# Nanobody design review: a Bacteroidota N-acetyltransferase

The target is a RimJ/RimL-family protein N-acetyltransferase from Bacteroidota, possibly a single domain of it.

Target sequence: MITLQPFEEEDFQRLISWLDNEELLVQFGGPLFSFPLTSAQLQNYKNDKSRLSFKVISLPDQEVIGHAELFPSDEEKTIKICRVLIGAETKRGQGSGQQVINELLKISFLQLGKEKVELNVYDWNTNAIKCYEKAGFILNANKTSQMVIKGNTWTAVNMSIDKQHWI

Starting nanobody, numbered sequentially: QVQLQESGGGLVQPGGSLRLSCAASGRSFSTALMSWFRQAPGKEREFVAVAYGSSGQTFYADSVQGRFTVSRDDAKNTVYLQMNSLKPEDTAVYYCAIFELFSGSPSQDYWGQGTQVTVSS

The two are predicted to dock like this:
């Protein structure tokens, strides 16, 4: 079981410690950050009032285990899930990512009045794609983007869920 | 017992302003989402605005962006909605809501009784 709380300045050093190489930082934040990640960069990130950013807390031990974000889409009544990370290695593969996605969908559809939620995921990340499919996301194969990381091209695919198909 | 009490509604001319308040009692909600919703006659309740976190993060429905401002005073356990440039389509009952962000919990939403806002010439 997890809870989401506001991402705050006290969380900066923990997030920096999880994103300790350039490849991980690019996967997490795309072009938003420059390696190495710094407190100054996170202060600018936190000050962007268009984002809802969260730390993920595991219960019952109350350990902070991850990060998540909701970010507005250009499309009307649509919001994006961004920057989901389970940073504590011992908590990966225990369903915490699924629980985070479920909570973000509740916020988006019930609390923010959105009609559609979307995300981007790298096509090689099959575990994440399966996680999103279990939550009801559908892959939009015609919406892709590319990023070059150390000479290698990575492709992200878009996935989405409409409120009418969410239970 | 958690209770939410809205105030500040009323009748106002198009282009006018109102400020709504919602006082929460029972316990502190400094880590919760404090939100405003509205419901016009014959329509579903819709999201208006949310105040989130100590950093002053806020989020608005497209229909009110730039006209409404949400804020919170955690010391008073209170959320506010400043409503400017009011239009007839803003006429609704306005509800305060507080949401707890626990996975696997039963829905533990707290709602106020609502306050009427009427925008009419």
């Amino acid at each position: 079981m997890i809870t989401l709380q506001p991402f705050e300045e006290e969380d900066f050093q923990r997030l920096i410690s999880w994103l300790d190489n350039e490849e991980l930082l690019v996967q997490f934040g795309g072009p938003l950050f420059s390696f190495p990640l710094t407190s100054a960069q996170l202060q600018n990130y936190k000050n962007d009032k268009s984002r809802l950013s969260f730390k993920v807390i595991s219960l019952p031990d109350q350990e902070v285990i991850g990060h998540a974000e909701l970010f507005p889409s250009d499309e009307e009544k649509t919001i994006k899930i961004c920057r989901v990370l389970i940073g504590a290695e011992t908590k990966r593969g225990q369903g915490s990512g699924q629980q985070v996605i479920n909570e973000l969908l509740k916020i988006s559809f019930l609390q923010l009045g959105k009609e559609k939620v979307e995300l981007n995921v790298y096509d090689w990340n099959t575990n994440a794609i399966k996680c999103y499919e279990k939550a009801g996301f559908i892959l939009n194969a015609n919406k892709t983007s590319q990023m070059v990381i150390k000479g290698n091209t990575w492709t992200a695919v878009n996935m989405s869920i409409d409120k009418q198909h969410w239970i | 017992q958690v209770q939410l009490q809205e105030s500040g509604g009323g009748l106002v001319q198009p282009g006018g302003s109102l400020r709504l308040s919602c006082a929460a009692s029972g316990r502190s909600f400094s880590t919760a989402l404090m939100s405003w919703f509205r419901q016009a006659p014959g329509k579903e309740r819709e999201f208006v605005a949310v105040a989130y976190g100590s950093s002053g993060q806020t989020f608005y429905a497209d229909s009110v962006q730039g006209r409404f401002t949400v804020s919170r005073d955690d010391a008073k356990n209170t959320v506010y909605l400043q409503m400017n440039s009011l239009k007839p389509e803003d006429t609704a009952v306005y509800y305060c809501a507080i949401f707890e962000l626990f996975s696997g919990s039963p829905s533990q939403d707290y709602w106020g009784q609502g306050t009427q806002v009427t925008v009419s010439s």

All structures and outcomes here are a model's predictions, and none has been verified by experiment.

## 1. p.Phe59Val and p.Leu101Met

These replacements fall in the binder's CDR2 and CDR3. The starting design, the first baseline, has no reliable docked position, so neither old residue has known contacts. Prediction for the pair: a worse binder. The mutant also lacks a reliable position, leaving the drop unexplained, and both replacements are discarded.

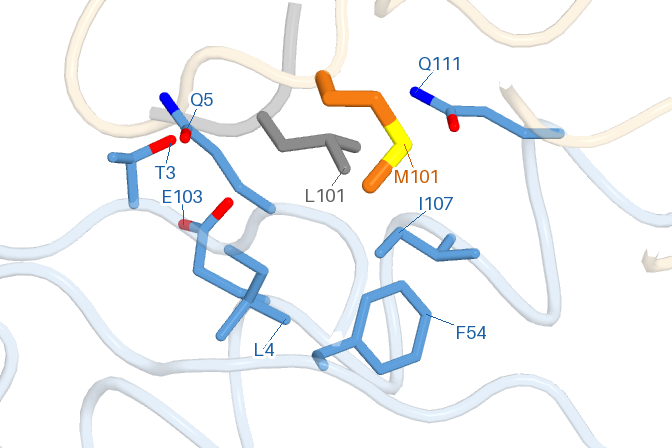
The p.Leu101Met replacement (old side chain gray, new orange) with target residues in blue, including Leu4 and Ile107. Each close-up shows one of several predicted models, with close polar atoms joined by dashes; the text goes by what most predictions agree on, which may be fewer bonds.

## 2. p.Phe59Leu

Binder Phe59, still without assignable contacts, now changes alone. With this replacement, binding is expected to increase relative to the baseline. A credible complex appears, with Leu59 against target Leu52, Pro72 and Leu112. Leucine probably fits this hydrophobic patch better than a rigid ring does. The mutant becomes the baseline.

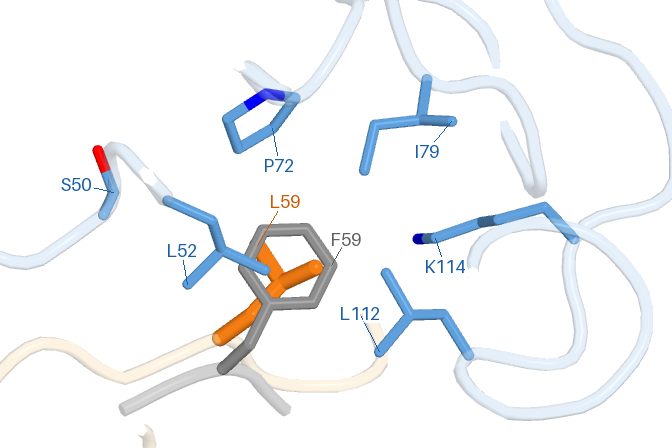
The p.Phe59Leu replacement with target Leu52, Pro72 and Leu112.

## 3. p.Gln57Trp

In CDR2, Gln57 hydrogen-bonds to the backbone of target Arg51 and rests against Leu52. The mutant is classified as affinity-reducing in the model. Tryptophan bonds to the backbone of target Lys49 and Arg51 and touches both, along with Leu52 and Leu112. However, binder Thr58 loses its backbone bond to Lys49, suggesting that the ring displaces the loop. Gln57 stays.

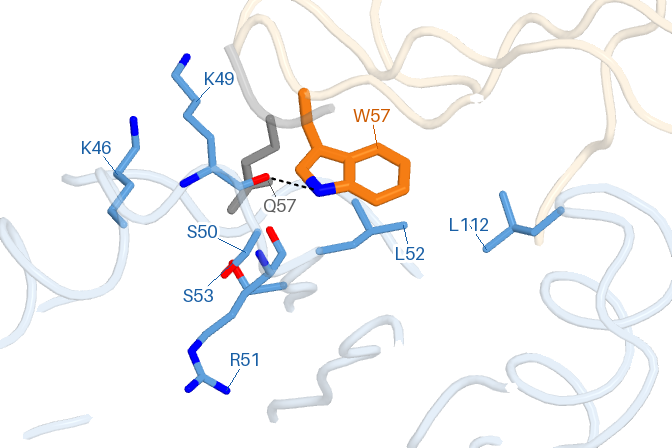
The p.Gln57Trp replacement with target Lys49, Arg51, Leu52 and Leu112.

## 4. p.Val50Ala

Binder Val50, in CDR2, lies against target Leu112. Shortening it is expected to leave affinity about the same. Alanine only grazes Leu112, but binder Leu33 now reaches that residue and binder Phe47 meets target Gly113, which may compensate. The baseline keeps valine.

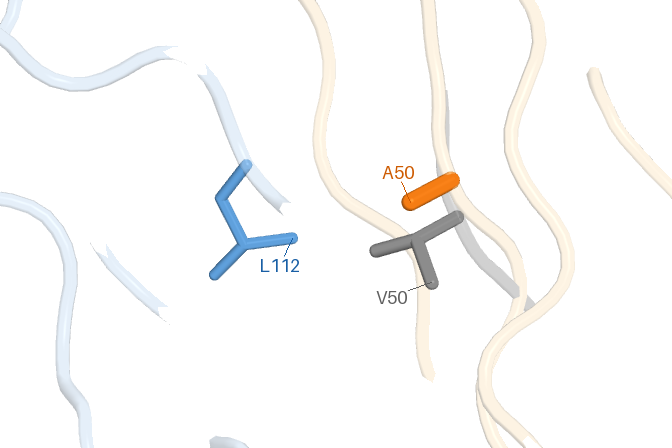
The p.Val50Ala replacement with target Leu112.

## 5. p.Phe99Asp

The ring of CDR3 Phe99 contacts Gln111 on a target helix. The predicted call for aspartate is sharply reduced binding. The model can no longer place the binder reliably, probably because a short, charged group replaces a broad contact surface and is costly to bury. Phe99 stays.

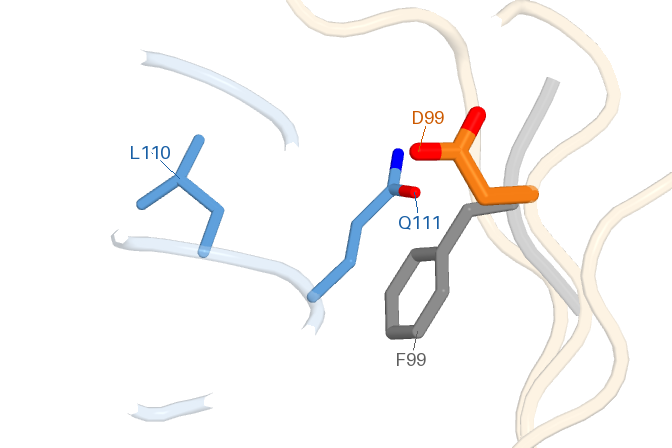
The p.Phe99Asp mutant, overlaid on the earlier pose, with target Leu110 and Gln111.

## 6. p.Tyr52Asp and p.Ser55Ile

In CDR2, Tyr52 bonds to the backbone of target Gln5 and contacts Pro6, Leu52 and Phe54, while Ser55 brushes target Lys46. What the pair does to predicted binding is reduce it greatly. No dependable complex remains. Trading a ring for a charge on a hydrophobic patch is a plausible cause, though Ile55 may contribute. Neither replacement is kept.

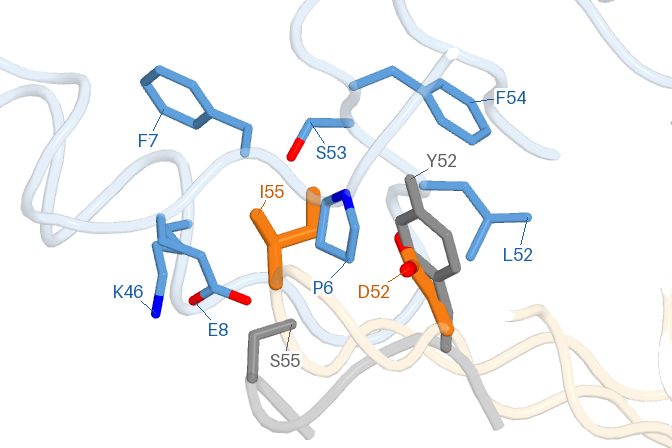
The p.Tyr52Asp and p.Ser55Ile mutant, overlaid on the earlier pose, with target Pro6, Lys46, Leu52 and Phe54.

## 7. p.Leu59Gln

Binder Leu59 sits among target Leu52, Pro72 and Leu112. Prediction for glutamine: a far worse binder. Docking becomes uncertain. Since the two side chains are similar in size, the likely problem is a polar amide among nonpolar neighbours. Leucine remains.

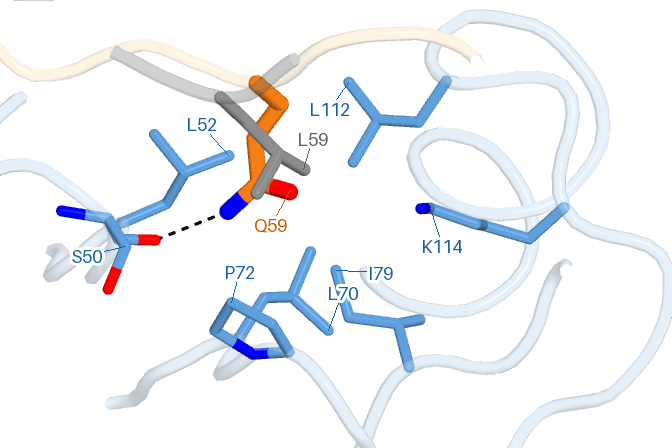
The p.Leu59Gln replacement with target Leu52, Pro72 and Leu112.

## 8. p.Gly104Leu

In CDR3, Gly104 makes only glancing contact with target Met1. With leucine there, binding is expected to fall far below the baseline. The mutant has no trustworthy pose. The slight original contact does not explain this, but the loop may need glycine's flexibility or small size. Gly104 is retained.

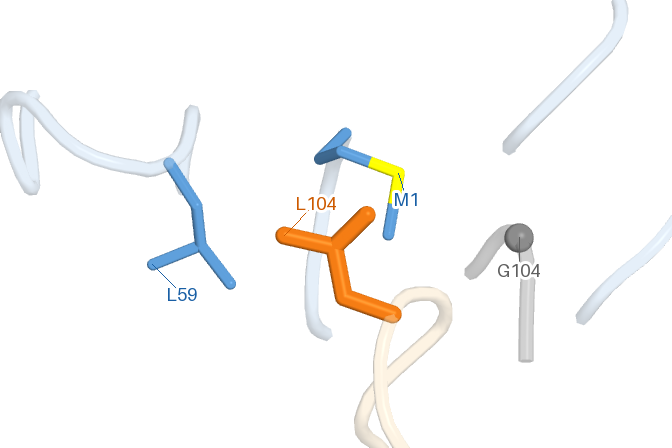
The p.Gly104Leu mutant, overlaid on the earlier pose, with target Met1 and Leu59.

## 9. p.Ser103Gly

CDR3 Ser103 touches and hydrogen-bonds to target Ile2 and Glu103. The model classifies this mutant as roughly affinity-neutral. Glycine preserves only the backbone-to-backbone bond with Ile2, which suggests that the main chain matters more here than the hydroxyl. The baseline is unchanged.

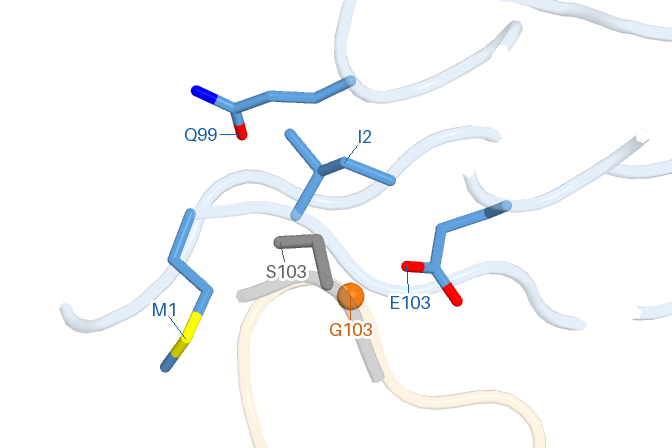
The p.Ser103Gly replacement with target Ile2 and Glu103.

## 10. p.Val50Ile

This replacement adds one carbon to binder Val50, which contacts target Leu112. It is expected to lower affinity substantially. The binder loses its well-defined position. Because alanine is tolerated, the likeliest reading is a tight space with no room beyond valine. Val50 stays.

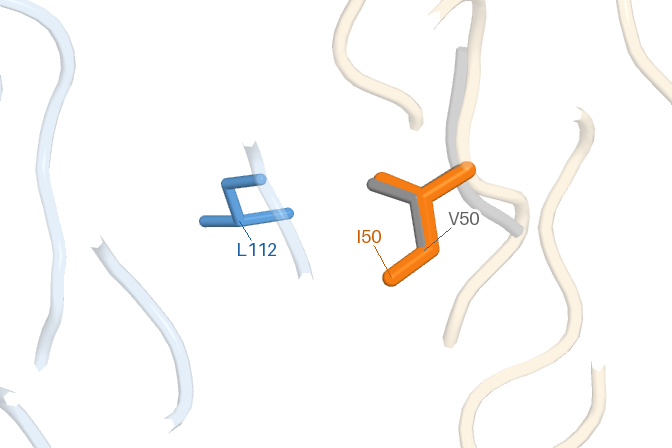
The p.Val50Ile replacement with target Leu112.

## 11. p.Tyr52Trp

Binder Tyr52 covers target Pro6, Leu52 and Phe54 and bonds to the Gln5 backbone. The predicted call for tryptophan is greatly enhanced binding. Trp52 keeps those nonpolar contacts, leans on Gln5 and bonds instead to the backbone of target Ser53. Binder Gln57 also gains a bond to that backbone, and binder Ser55 settles against target Lys46. The larger ring probably covers the patch more fully and seats CDR2 better. This mutant becomes the baseline.

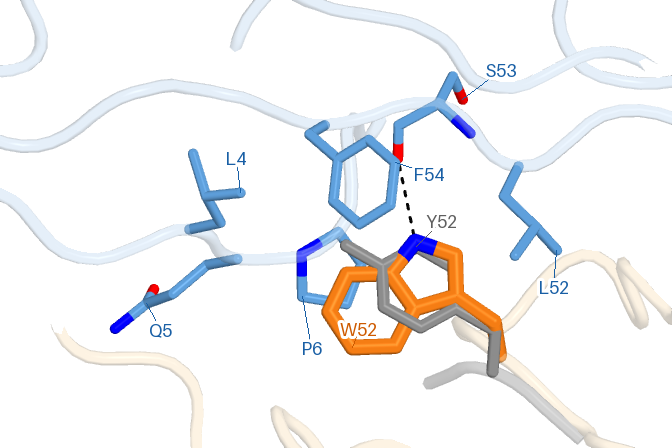
The p.Tyr52Trp replacement with target Gln5, Pro6, Leu52, Ser53 and Phe54.

## 12. p.Phe99Pro and p.Leu101Val

Binder Phe99 touches target Gln111, while binder Leu101 contacts target Leu4 and Ile107 and hydrogen-bonds through its backbone to Thr3 and Leu4. In the model, what these replacements do to binding is weaken it severely. Pro99 still meets Gln111, but Val101 keeps only the Thr3 bond. Elsewhere, binder Thr31 and Gln57 lose contacts, while binder Leu33 reaches target Ile107 and binder Ser54 and Ser55 bond to target Lys46. Losing the Leu4 anchor may outweigh those gains, though either replacement could be responsible. Both are dropped.

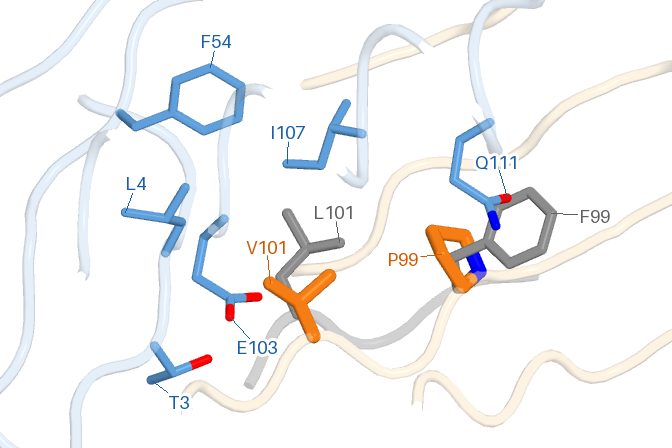
The p.Phe99Pro and p.Leu101Val replacements with target Thr3, Leu4, Ile107 and Gln111.

## 13. p.Asp109Tyr

CDR3 Asp109 sits at the fringe of target Gln111. Prediction for tyrosine: a worse binder. The ring merely skims target Leu110 and Gln111, and binder Leu33 gains contact with target Ile107. These contacts do not account for the decline. Asp109 stays.

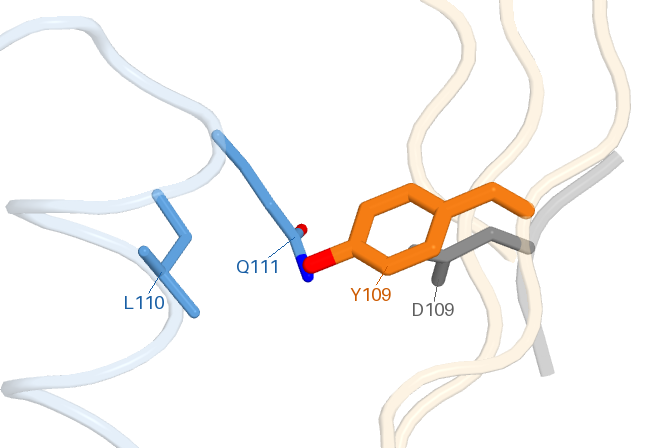
The p.Asp109Tyr replacement with target Leu110 and Gln111.

## 14. p.Phe99Tyr and p.Leu101Pro

Binder Phe99 again starts against target Gln111, and binder Leu101 against target Leu4 and Ile107, with backbone bonds to Thr3 and Leu4. With both replaced, binding is expected to rise above the baseline. Tyr99 keeps Gln111, reaches Ile107 and hydrogen-bonds to target Glu103. Pro101 gives up the Thr3 bond but preserves the Leu4 bond and both nonpolar contacts, and also touches Glu103. Binder Leu33 meets Ile107, and the backbone of binder Phe102 bonds to Glu103. The new hydroxyl and a stiffer loop may both help, but their effects cannot be separated. The pair enters the baseline.

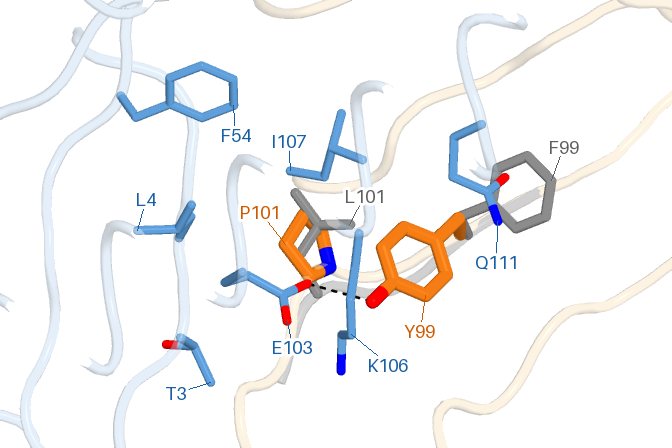
The p.Phe99Tyr and p.Leu101Pro replacements with target Leu4, Glu103, Ile107 and Gln111.

## 15. p.Leu33Lys

In CDR1, Leu33 rests on target Ile107. This mutant's predicted classification is strongly affinity-reducing. No convincing complex forms, probably because lysine brings a charge into a hydrophobic contact. Leu33 is kept.

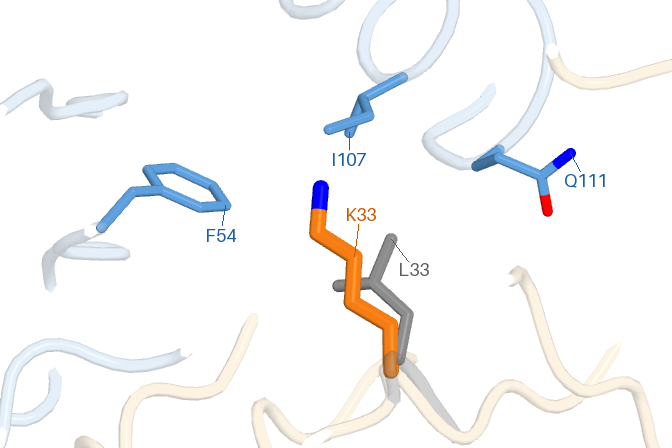
The p.Leu33Lys mutant, overlaid on the earlier pose, with target Phe54, Ile107 and Gln111.

## 16. p.Gln57Trp

In the current baseline, binder Gln57 bonds to the backbone of target Lys46, Arg51 and Ser53, makes a further bond to Ser53, and touches Arg51 and Leu52. Tryptophan is expected to lower affinity sharply. It bonds to the Lys49 and Arg51 backbone and reaches target Leu112, but forfeits the Lys46 and Ser53 bonds. Binder Trp52 also loses its Ser53 bond, and binder Ser54 its bond to target Glu8. Binder Phe47 and Tyr99 gain contacts, while Thr31 loses one. The penalty probably exceeds that of mutant 3 because there is now a richer polar network to disrupt. Gln57 stays.

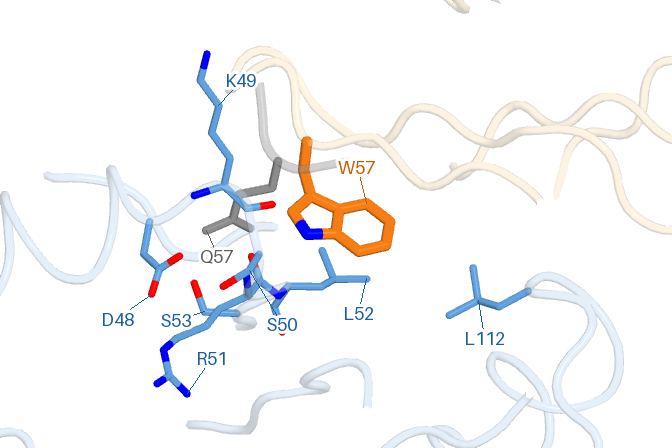
The p.Gln57Trp replacement with target Lys49, Arg51, Leu52, Ser53 and Leu112.

## What the predictions favor

The best design is mutant 14, carrying p.Tyr52Trp, p.Phe59Leu, p.Phe99Tyr and p.Leu101Pro. It is predicted to bind far better than the start, with a confidently modelled interface.

Final sequence: QVQLQESGGGLVQPGGSLRLSCAASGRSFSTALMSWFRQAPGKEREFVAVAWGSSGQTLYADSVQGRFTVSRDDAKNTVYLQMNSLKPEDTAVYYCAIYEPFSGSPSQDYWGQGTQVTVSS

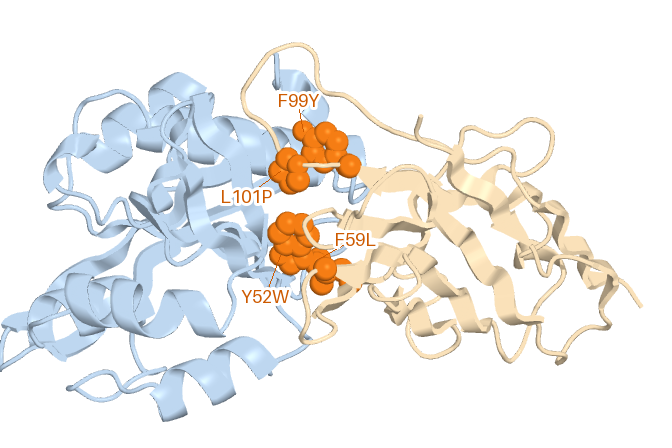
The final complex, with the target pale blue, the binder pale orange and side chains that differ from the start as orange spheres.

In the binder's CDR2, the predictions favor tryptophan at 52 over target Pro6, Leu52 and Phe54, and leucine at 59 against target Leu52 and Pro72. Position 57 suits glutamine, whose amide can make several bonds to the target backbone. Position 50, facing target Leu112, favors valine or alanine.

Along the target helix bearing Glu103, Ile107 and Gln111, they favor a hydrophobic binder residue at 33 and an aromatic one at 99, best as Tyr99 paired with Pro101. CDR3 should keep its backbone bonds from positions 101 and 103 to target Leu4 and Ile2, although the side chain at 103 appears dispensable.

The predictions argue against charged or strongly polar side chains at the binder's hydrophobic contacts, as seen at 33, 59 and 99 and possibly 52. They also disfavor extra bulk at 50, 57, 104 and 109, even where a larger residue touches more of the target.